Researcher: The target is a bacterial GIY-YIG domain-containing protein: MNYVYILKCVDGTLYTGWTNNLEKRLKAHSSGKGAKYTRCRLPVELVYYEVYEDKISAMKREYEIKKLKRNEKLELIKK

The starting nanobody, numbered sequentially along its chain, is: EVQLVESGGGVVQPGGSLRLSCVASRIVNRFVLLAWYRQTPGNQRDWLATIRLEGTTEYADSVKGRFTVSRDNAKNTVYLQMNSLRPEDTALYYCRDELLDYWGQGTLVTVSS

Co-folded model of the target and the binder:
């Protein structure tokens, strides 16, 4: 399974990522072993995820989400 | 707007059974890690059972052997089958998405003669 996700960082900024193991990746982010962006902005909170069977679909979706403006990401996360 | 909805609660006699459902209000979400909790008045919510996307389950000792968690990915629904119910199982039952920290509103289960 492939996962596209959004984290809310302590400074309120949003980080978008892709992984094949969401639980492991979230633990890595929270323990300071994740991406450089999030390591300086702990704690982080998972606020959104999507599940894909296909890796290419997940990677394409990650790219699409990364290009969204903040207000568009917030609409995606909203409830 | 509530993103999780529990249903299936009701009144049942000791020794009876109930099946609870938890559905996501958003079709595109799948439960990756969902848990069931229950709460009695004046107490914190107690963890009961967890199910992962791949079907791995865990149970609290207090319900092991009596409760079974299962999932239907086509309906994006998770179930809690409760058998051999006891008066002490009377509580408000919640489902929770453990990754997003979403809670439902709860469904009341009453076990009494």
């Amino acid at each position: 399974m492939n996962y596209v996700y959004i984290l809310k960082c302590v400074d309120g900024t949003l980080y978008t990522g892709w992984t094949n193991n969401l639980e492991k990746r979230l633990k890595a982010h929270s323990s300071g072993k994740g991406a450089k962006y999030t390591r300086c902005r702990l704690p982080v909170e998972l606020v959104y995820y999507e599940v894909y069977e296909d890796k290419i679909s997940a990677m394409k979706r990650e790219y699409e989400i990364k290009k969204l403006k903040r207000n568009e990401k917030l609409e995606l996360i909203k409830k | 707007e509530v993103q999780l909805v529990e249903s299936g609660g009701g009144v049942v006699q000791p020794g009876g059974s109930l099946r609870l459902s938890c559905v996501a209000s958003r079709i595109v979400n799948r439960f990756v890690l969902l848990a069931w909790y229950r709460q009695t008045p004046g107490n914190q919510r107690d963890w009961l059972a967890t199910i992962r996307l791949e079907g791995t389950t865990e149970y609290a000792d207090s319900v092991k052997g009596r409760f079974t968690v299962s999932r239907d990915n086509a309906k994006n629904t998770v179930y809690l089958q409760m058998n051999s119910l006891r008066p002490e199982d009377t509580a408000l039952y919640y489902c929770r998405d453990e990754l997003l920290d979403y809670w439902g509103q709860g469904t009341l289960v009453t076990v009494s003669s």

Modeller: All structures and binding outcomes here come from computed models of the complex, not from measurement.

Researcher: Can the V32Y, D97F variant out-bind the starting design?

Modeller: No, it is predicted to fall short. In CDR1, V32 packs against target Y3 and Y49 and makes a backbone hydrogen bond to Y49. D97, in CDR3, also hydrogen-bonds to Y49. Phenylalanine cannot keep that bond, and two new rings may crowd the site. The variant has no reliable pose, so the start remains the working design.

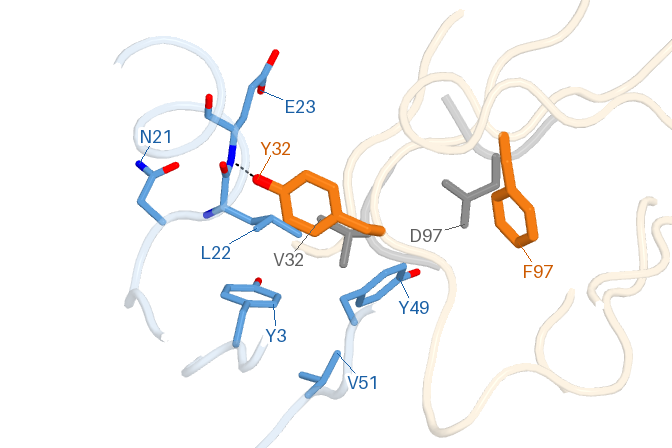
V32Y and D97F near target Y3 and Y49, with old side chains gray, new ones orange and target residues blue. These views use one predicted model apiece and draw its polar contacts as dashes; only those that persist from model to model count as bonds in the text.

Researcher: Is R26Y with V32I going to bind worse?

Modeller: Yes, worse in the prediction. R26, in CDR1, lies against target Y48 and K79 and hydrogen-bonds to the backbone of target L76. Tyrosine may not reach that backbone, and isoleucine adds bulk where valine already fits. With no settled pose, either could be responsible.

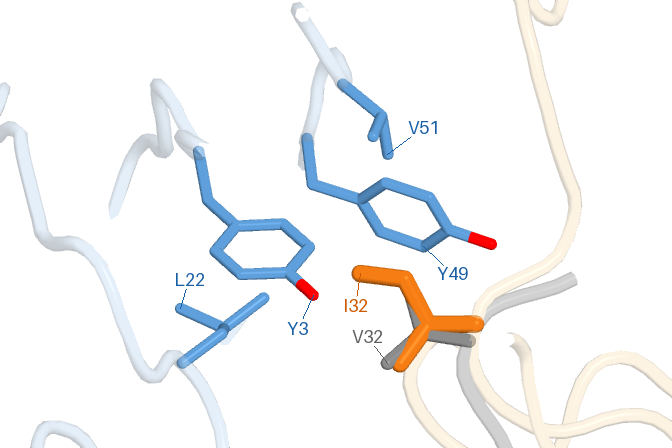
V32I beside target Y3, L22, Y49 and V51.

Researcher: Does L53F with L99T bind less well than the working design?

Modeller: Yes, far less well, as modelled. L53, in CDR2, rests on target M1 and Y3, while L99, in CDR3, contacts L22 in a target helix. One hydrophobic side chain grows and the other becomes shorter and more polar, plausibly spoiling both fits. The placement becomes uncertain.

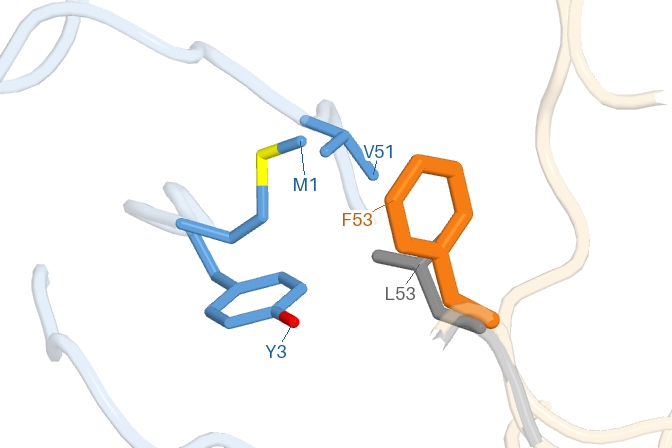
L53F laid onto the earlier pose, near target M1, Y3 and V51.

Researcher: Do R26E and F31M weaken the hold on the target?

Modeller: Yes, the predicted hold is reduced, and no dependable pose emerges. Glutamate cannot donate arginine's hydrogen bond to the target backbone. F31, in CDR1, only grazes target Y49, so methionine has little direct contact to lose, though it could affect the loop's shape.

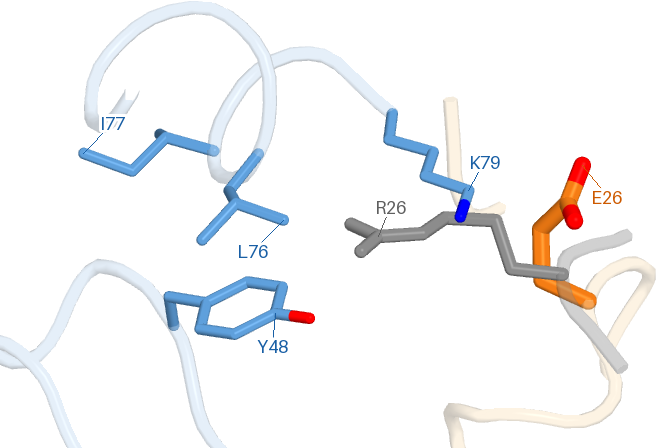
R26E near target Y48, L76 and K79.

Researcher: Can L53F with L100F out-bind the working design?

Modeller: No, it is expected to fall far short. L100, in CDR3, lies across the target strand from L46 to Y49, where a rigid ring may fit less well than leucine. But the pose is unresolved, and L53F appears in both this large loss and the earlier one.

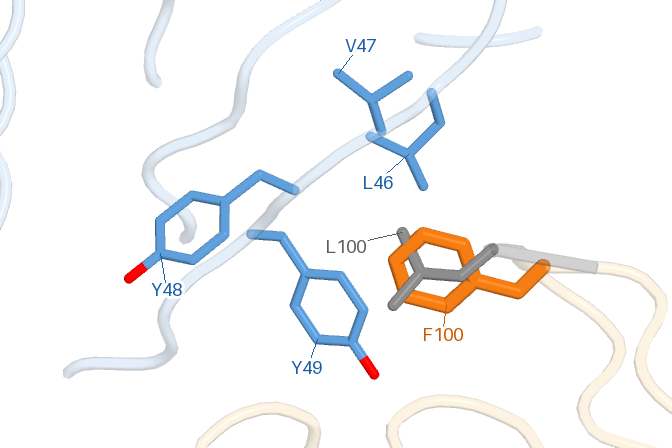
L100F against target L46, V47, Y48 and Y49.

Researcher: Is L53I with L99D going to bind worse?

Modeller: Yes, far worse by prediction, with no trustworthy pose. Isoleucine keeps position 53 hydrophobic, whereas aspartate puts a charge where leucine met target L22, near the acidic target E23. That makes L99D the likelier cause.

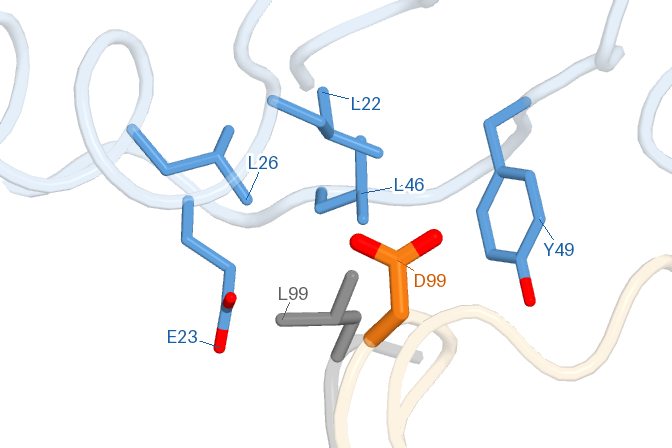
L99D laid onto the earlier pose, near target L22, E23 and Y49.

Researcher: Does R26W with F31Y bind less well?

Modeller: Yes, less well in the model, which cannot place it firmly. F31Y adds just a hydroxyl at the interface's edge. All three replacements of R26 accompany losses, suggesting that its long, flexible hydrogen-bond donor suits the site near target L76, although none comes alone.

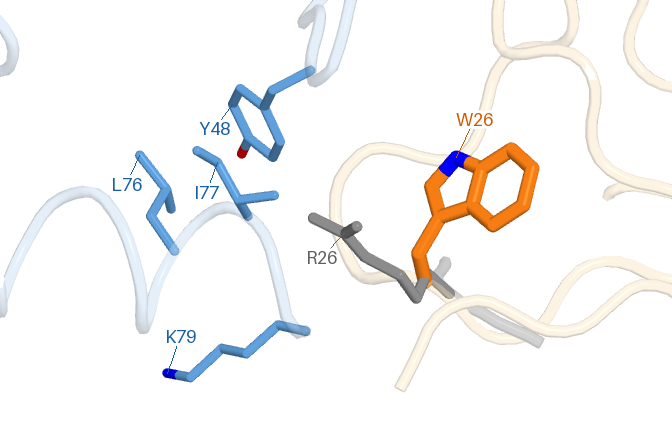
R26W near target Y48, L76 and K79.

Researcher: Do L33I and D97E loosen the hold?

Modeller: No, the predicted hold becomes firmer, and this becomes the working design. In CDR1, L33 only brushes target E23, while I33 packs against it. E97 keeps the hydrogen bond to target Y49 and now packs on that residue too, probably helped by its extra methylene. The binder's L99 also gains contact with Y49. Either mutation could account for the gain.

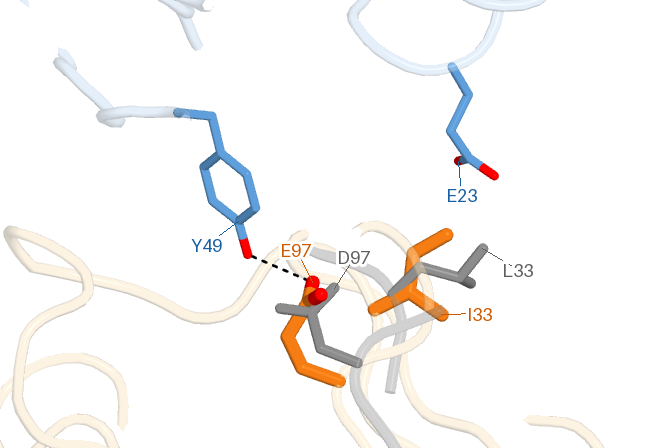
D97E and L33I with target E23 and Y49.

Researcher: Can I33A with L100I out-bind this working design?

Modeller: No, the prediction has it falling short, without a clear pose. Alanine is probably too short to keep the packing on target E23. Isoleucine branches closer to the backbone than leucine, which may hinder its fit along target L46 to Y49.

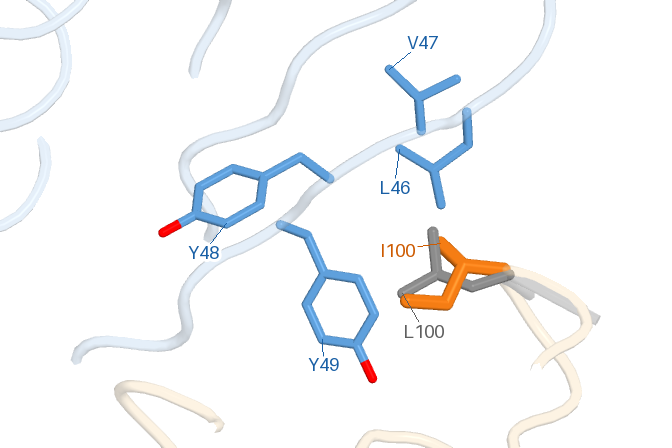
L100I against target L46, V47, Y48 and Y49.

Researcher: Is N29Y with L99M going to bind worse?

Modeller: Yes, it is modelled as worse. N29, in CDR1, touches target V51 and hydrogen-bonds to its backbone, and tyrosine may be too bulky there. L99 sits against target L22, L46 and Y49, where methionine offers a hydrophobic but differently shaped side chain. The new contacts are too uncertain to read.

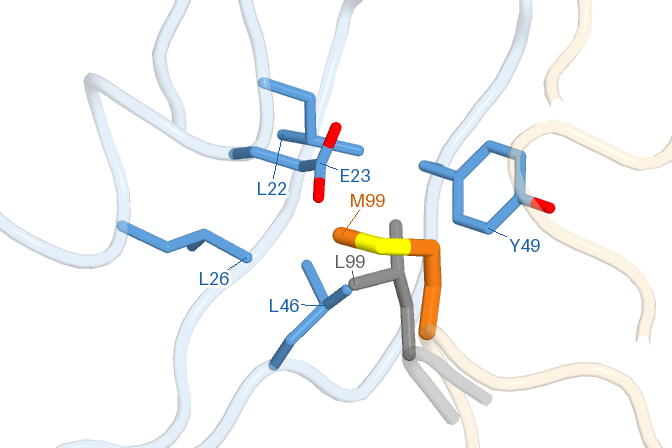
L99M near target L22, L46 and Y49.

Researcher: Does I27L with L99Q bind less well?

Modeller: Yes, much less well by computation, and the pose is unreliable. I27, in CDR1, has no lasting contact with the target. Suspicion therefore falls on glutamine, which brings a polar amide into the hydrophobic patch around target L22 and L46.

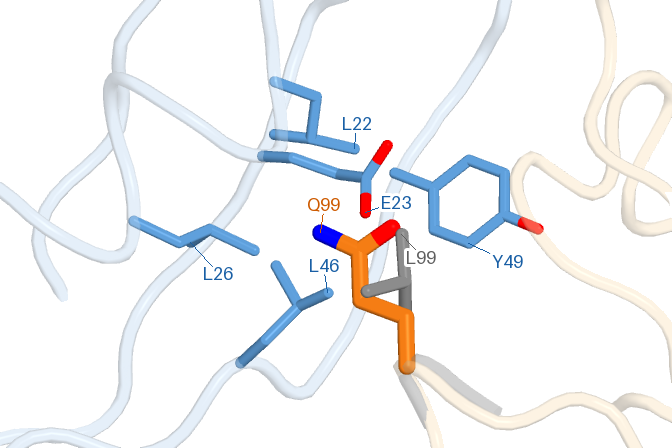
L99Q laid onto the earlier pose, near target L22, L46 and Y49.

Researcher: Do N29G and R30G reduce the hold?

Modeller: No, the modelled hold is firmer, so both are carried forward. N29 gives up its hydrogen bond to target V51, and R30 loses its packing there and its salt bridge to target E53. The glycines scarcely touch the target, but neighbouring V28 gains a backbone-to-backbone hydrogen bond with V51. Glycine's flexibility may let CDR1 settle against that strand.

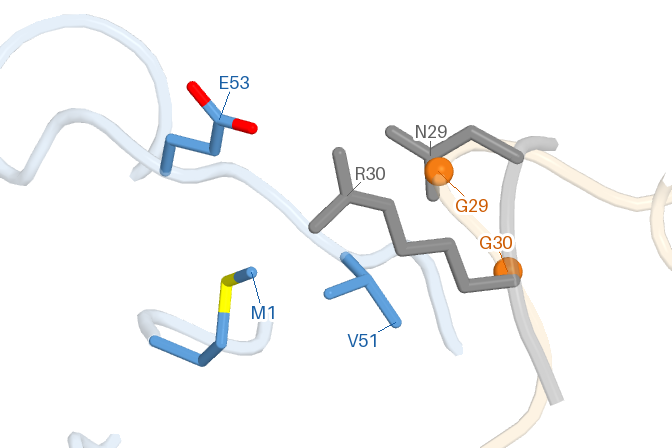
N29G and R30G near target M1, V51 and E53.

Researcher: Can G29Y with L99Q out-bind the working design?

Modeller: No, it falls far short in the prediction and has no convincing pose. Tyrosine removes a glycine beside the new backbone bond. Glutamine again replaces L99, which now contacts target L22, L26, L46 and Y49. Both mutations have appeared in earlier losses, so both remain suspect.

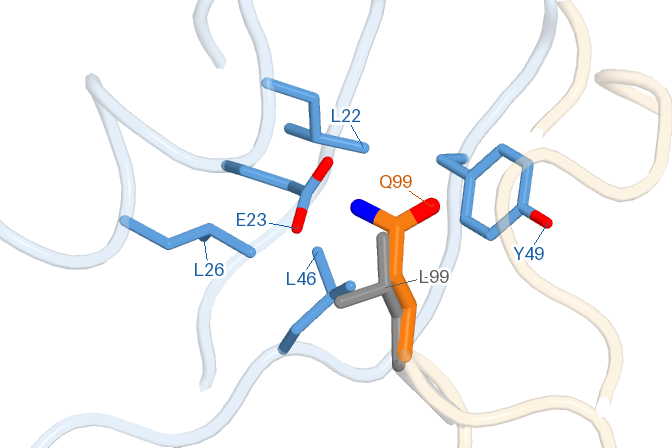
L99Q laid onto the earlier pose, among target L22, L26, L46 and Y49.

Researcher: Is L53I with D101R going to bind worse?

Modeller: No, it is predicted to bind better and becomes the working design. Position 53 shifts its packing from target M1 and Y3 to V51. Position 101, in CDR3, makes no steady contact as either residue, and L99 loses its contact with target Y49. These contacts don't explain the gain, but isoleucine's place in it points further to L99D in that earlier loss.

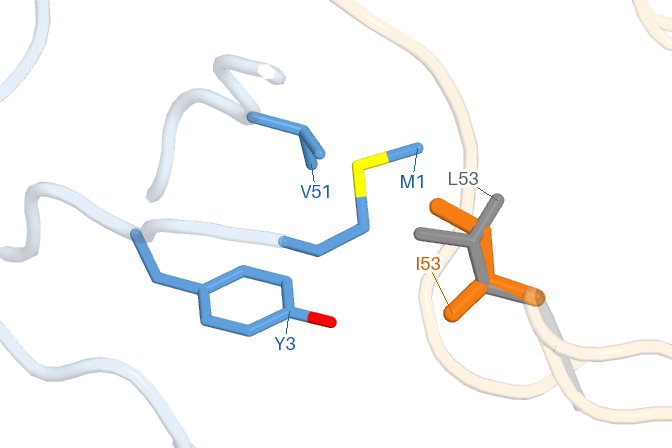
L53I near target M1, Y3 and V51.

Researcher: Does V28A with R101K bind less well?

Modeller: Yes, less well, as computed. A28 still packs on target E50 but lacks the backbone bond to V51, perhaps because valine better favors an extended backbone. K101, like arginine, has no consistent contact. The binder's R26 and L99 gain contacts with target Y49, which apparently don't compensate.

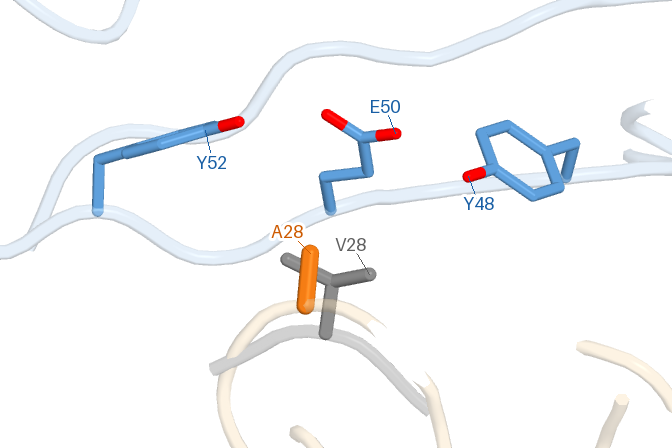
V28A near target Y48, E50 and Y52.

Researcher: Do R52L and E97L weaken the hold?

Modeller: Yes, the expected hold is greatly reduced, with no definite pose. R52, in CDR2, forms a salt bridge with target E23, and E97 hydrogen-bonds to target Y49. Leucine can do neither, so the loss probably reflects one or both of those polar links.

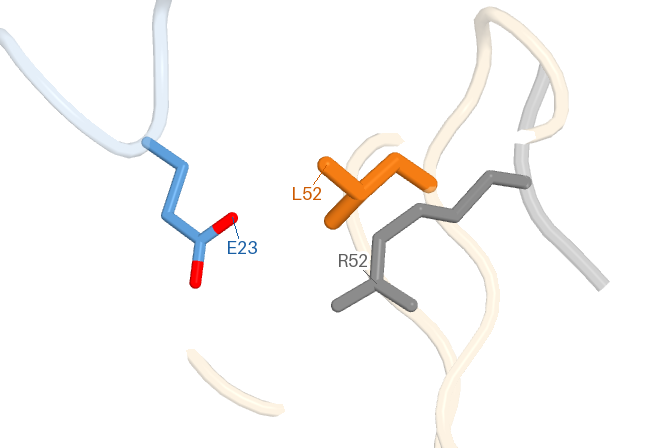
R52L beside target E23.

Researcher: Can L100S with R101S out-bind the working design?

Modeller: No, it is predicted to fall well short. Of leucine's contacts with target L46 to Y49, serine keeps only L46, while position 101 still makes no steady contact. The binder's E1 also loses a backbone bond to target K78, though L99 picks up target E23. The lost hydrophobic cover is the likeliest cause.

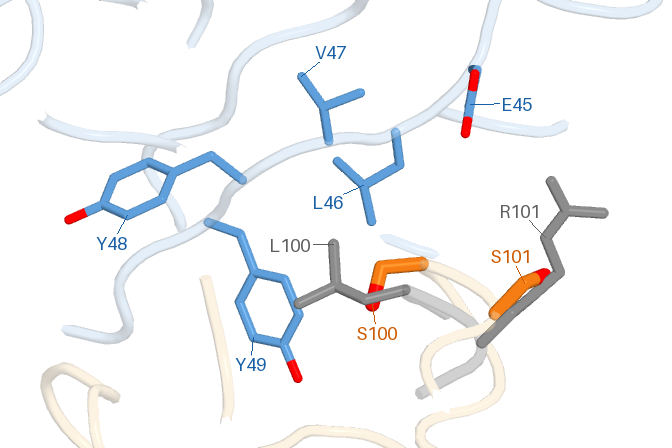
L100S and R101S near target residues E45 to Y49.

Researcher: Is G29V with L100W going to bind worse?

Modeller: Yes, much worse in the model, with its position in doubt. Valine may stiffen CDR1 where glycine skims target V51, and tryptophan may be too large for leucine's place on the target's L46 to Y49 stretch.

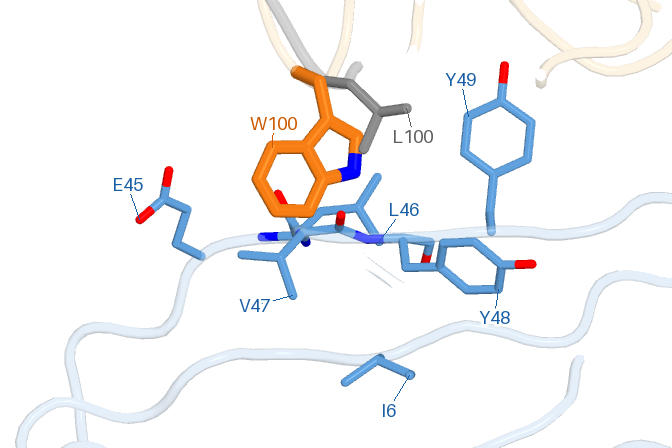
L100W laid onto the earlier pose, near target I6 and L46 to Y49.

Researcher: Does I53L with L99F bind less well?

Modeller: Yes, far less well by prediction. Leucine at 53 trades target V51 for M1, undoing part of an earlier winning pair. F99 keeps target L22, L26 and L46 and adds E23 and Y49. The extra contacts don't explain the loss, though the ring may fit awkwardly.

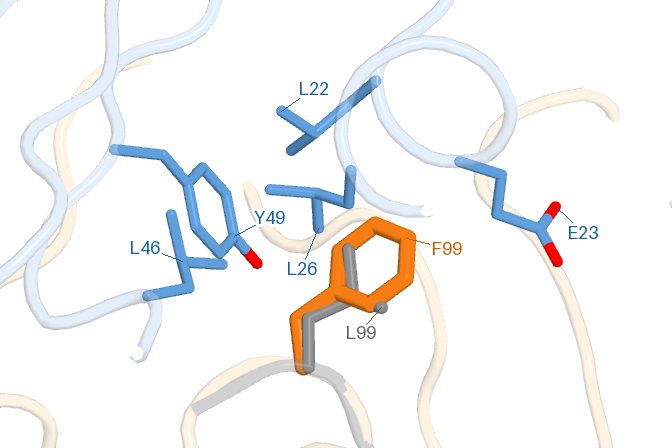
L99F among target L22, E23, L26, L46 and Y49.

Researcher: Which design comes out best overall?

Modeller: The one carrying N29G, R30G, L33I, L53I, D97E and D101R. It is predicted to bind far better than the start, with a confidently modelled interface.

Its sequence is: EVQLVESGGGVVQPGGSLRLSCVASRIVGGFVILAWYRQTPGNQRDWLATIRIEGTTEYADSVKGRFTVSRDNAKNTVYLQMNSLRPEDTALYYCREELLRYWGQGTLVTVSS

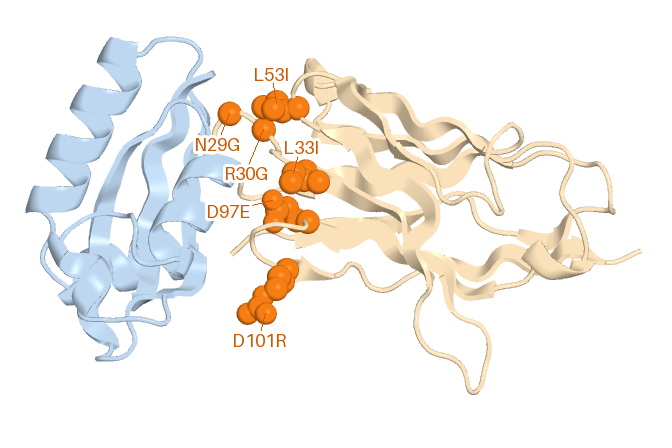
The final complex, with the target pale blue, the binder pale orange and side chains that differ from the start as orange spheres.

Researcher: What does this target want from a binder?

Modeller: The predictions favor hydrophobic cover of the target's L46 to Y49 strand and of L22 and L26 in its helix, supplied by leucines at binder positions 99 and 100. Target Y49 is central, meeting V32, L100 and a hydrogen-bonding glutamate at 97. Target E23 suits arginine at 52 and packing from I33. Target V51 takes packing from I53 and a backbone bond from V28, which is followed by two glycines. At the target's C-terminus, R26 packs on K79 and E1 makes backbone bonds to K78 and K79.

The predictions argue against polar or aromatic replacements at 99 and 100, and even methionine at 99 and isoleucine at 100 accompany losses. They also disfavor bulk at 29 and 32, replacing R26, and removing the polar groups at 52 and 97. Since every round pairs two mutations, these preferences for single positions remain inferences.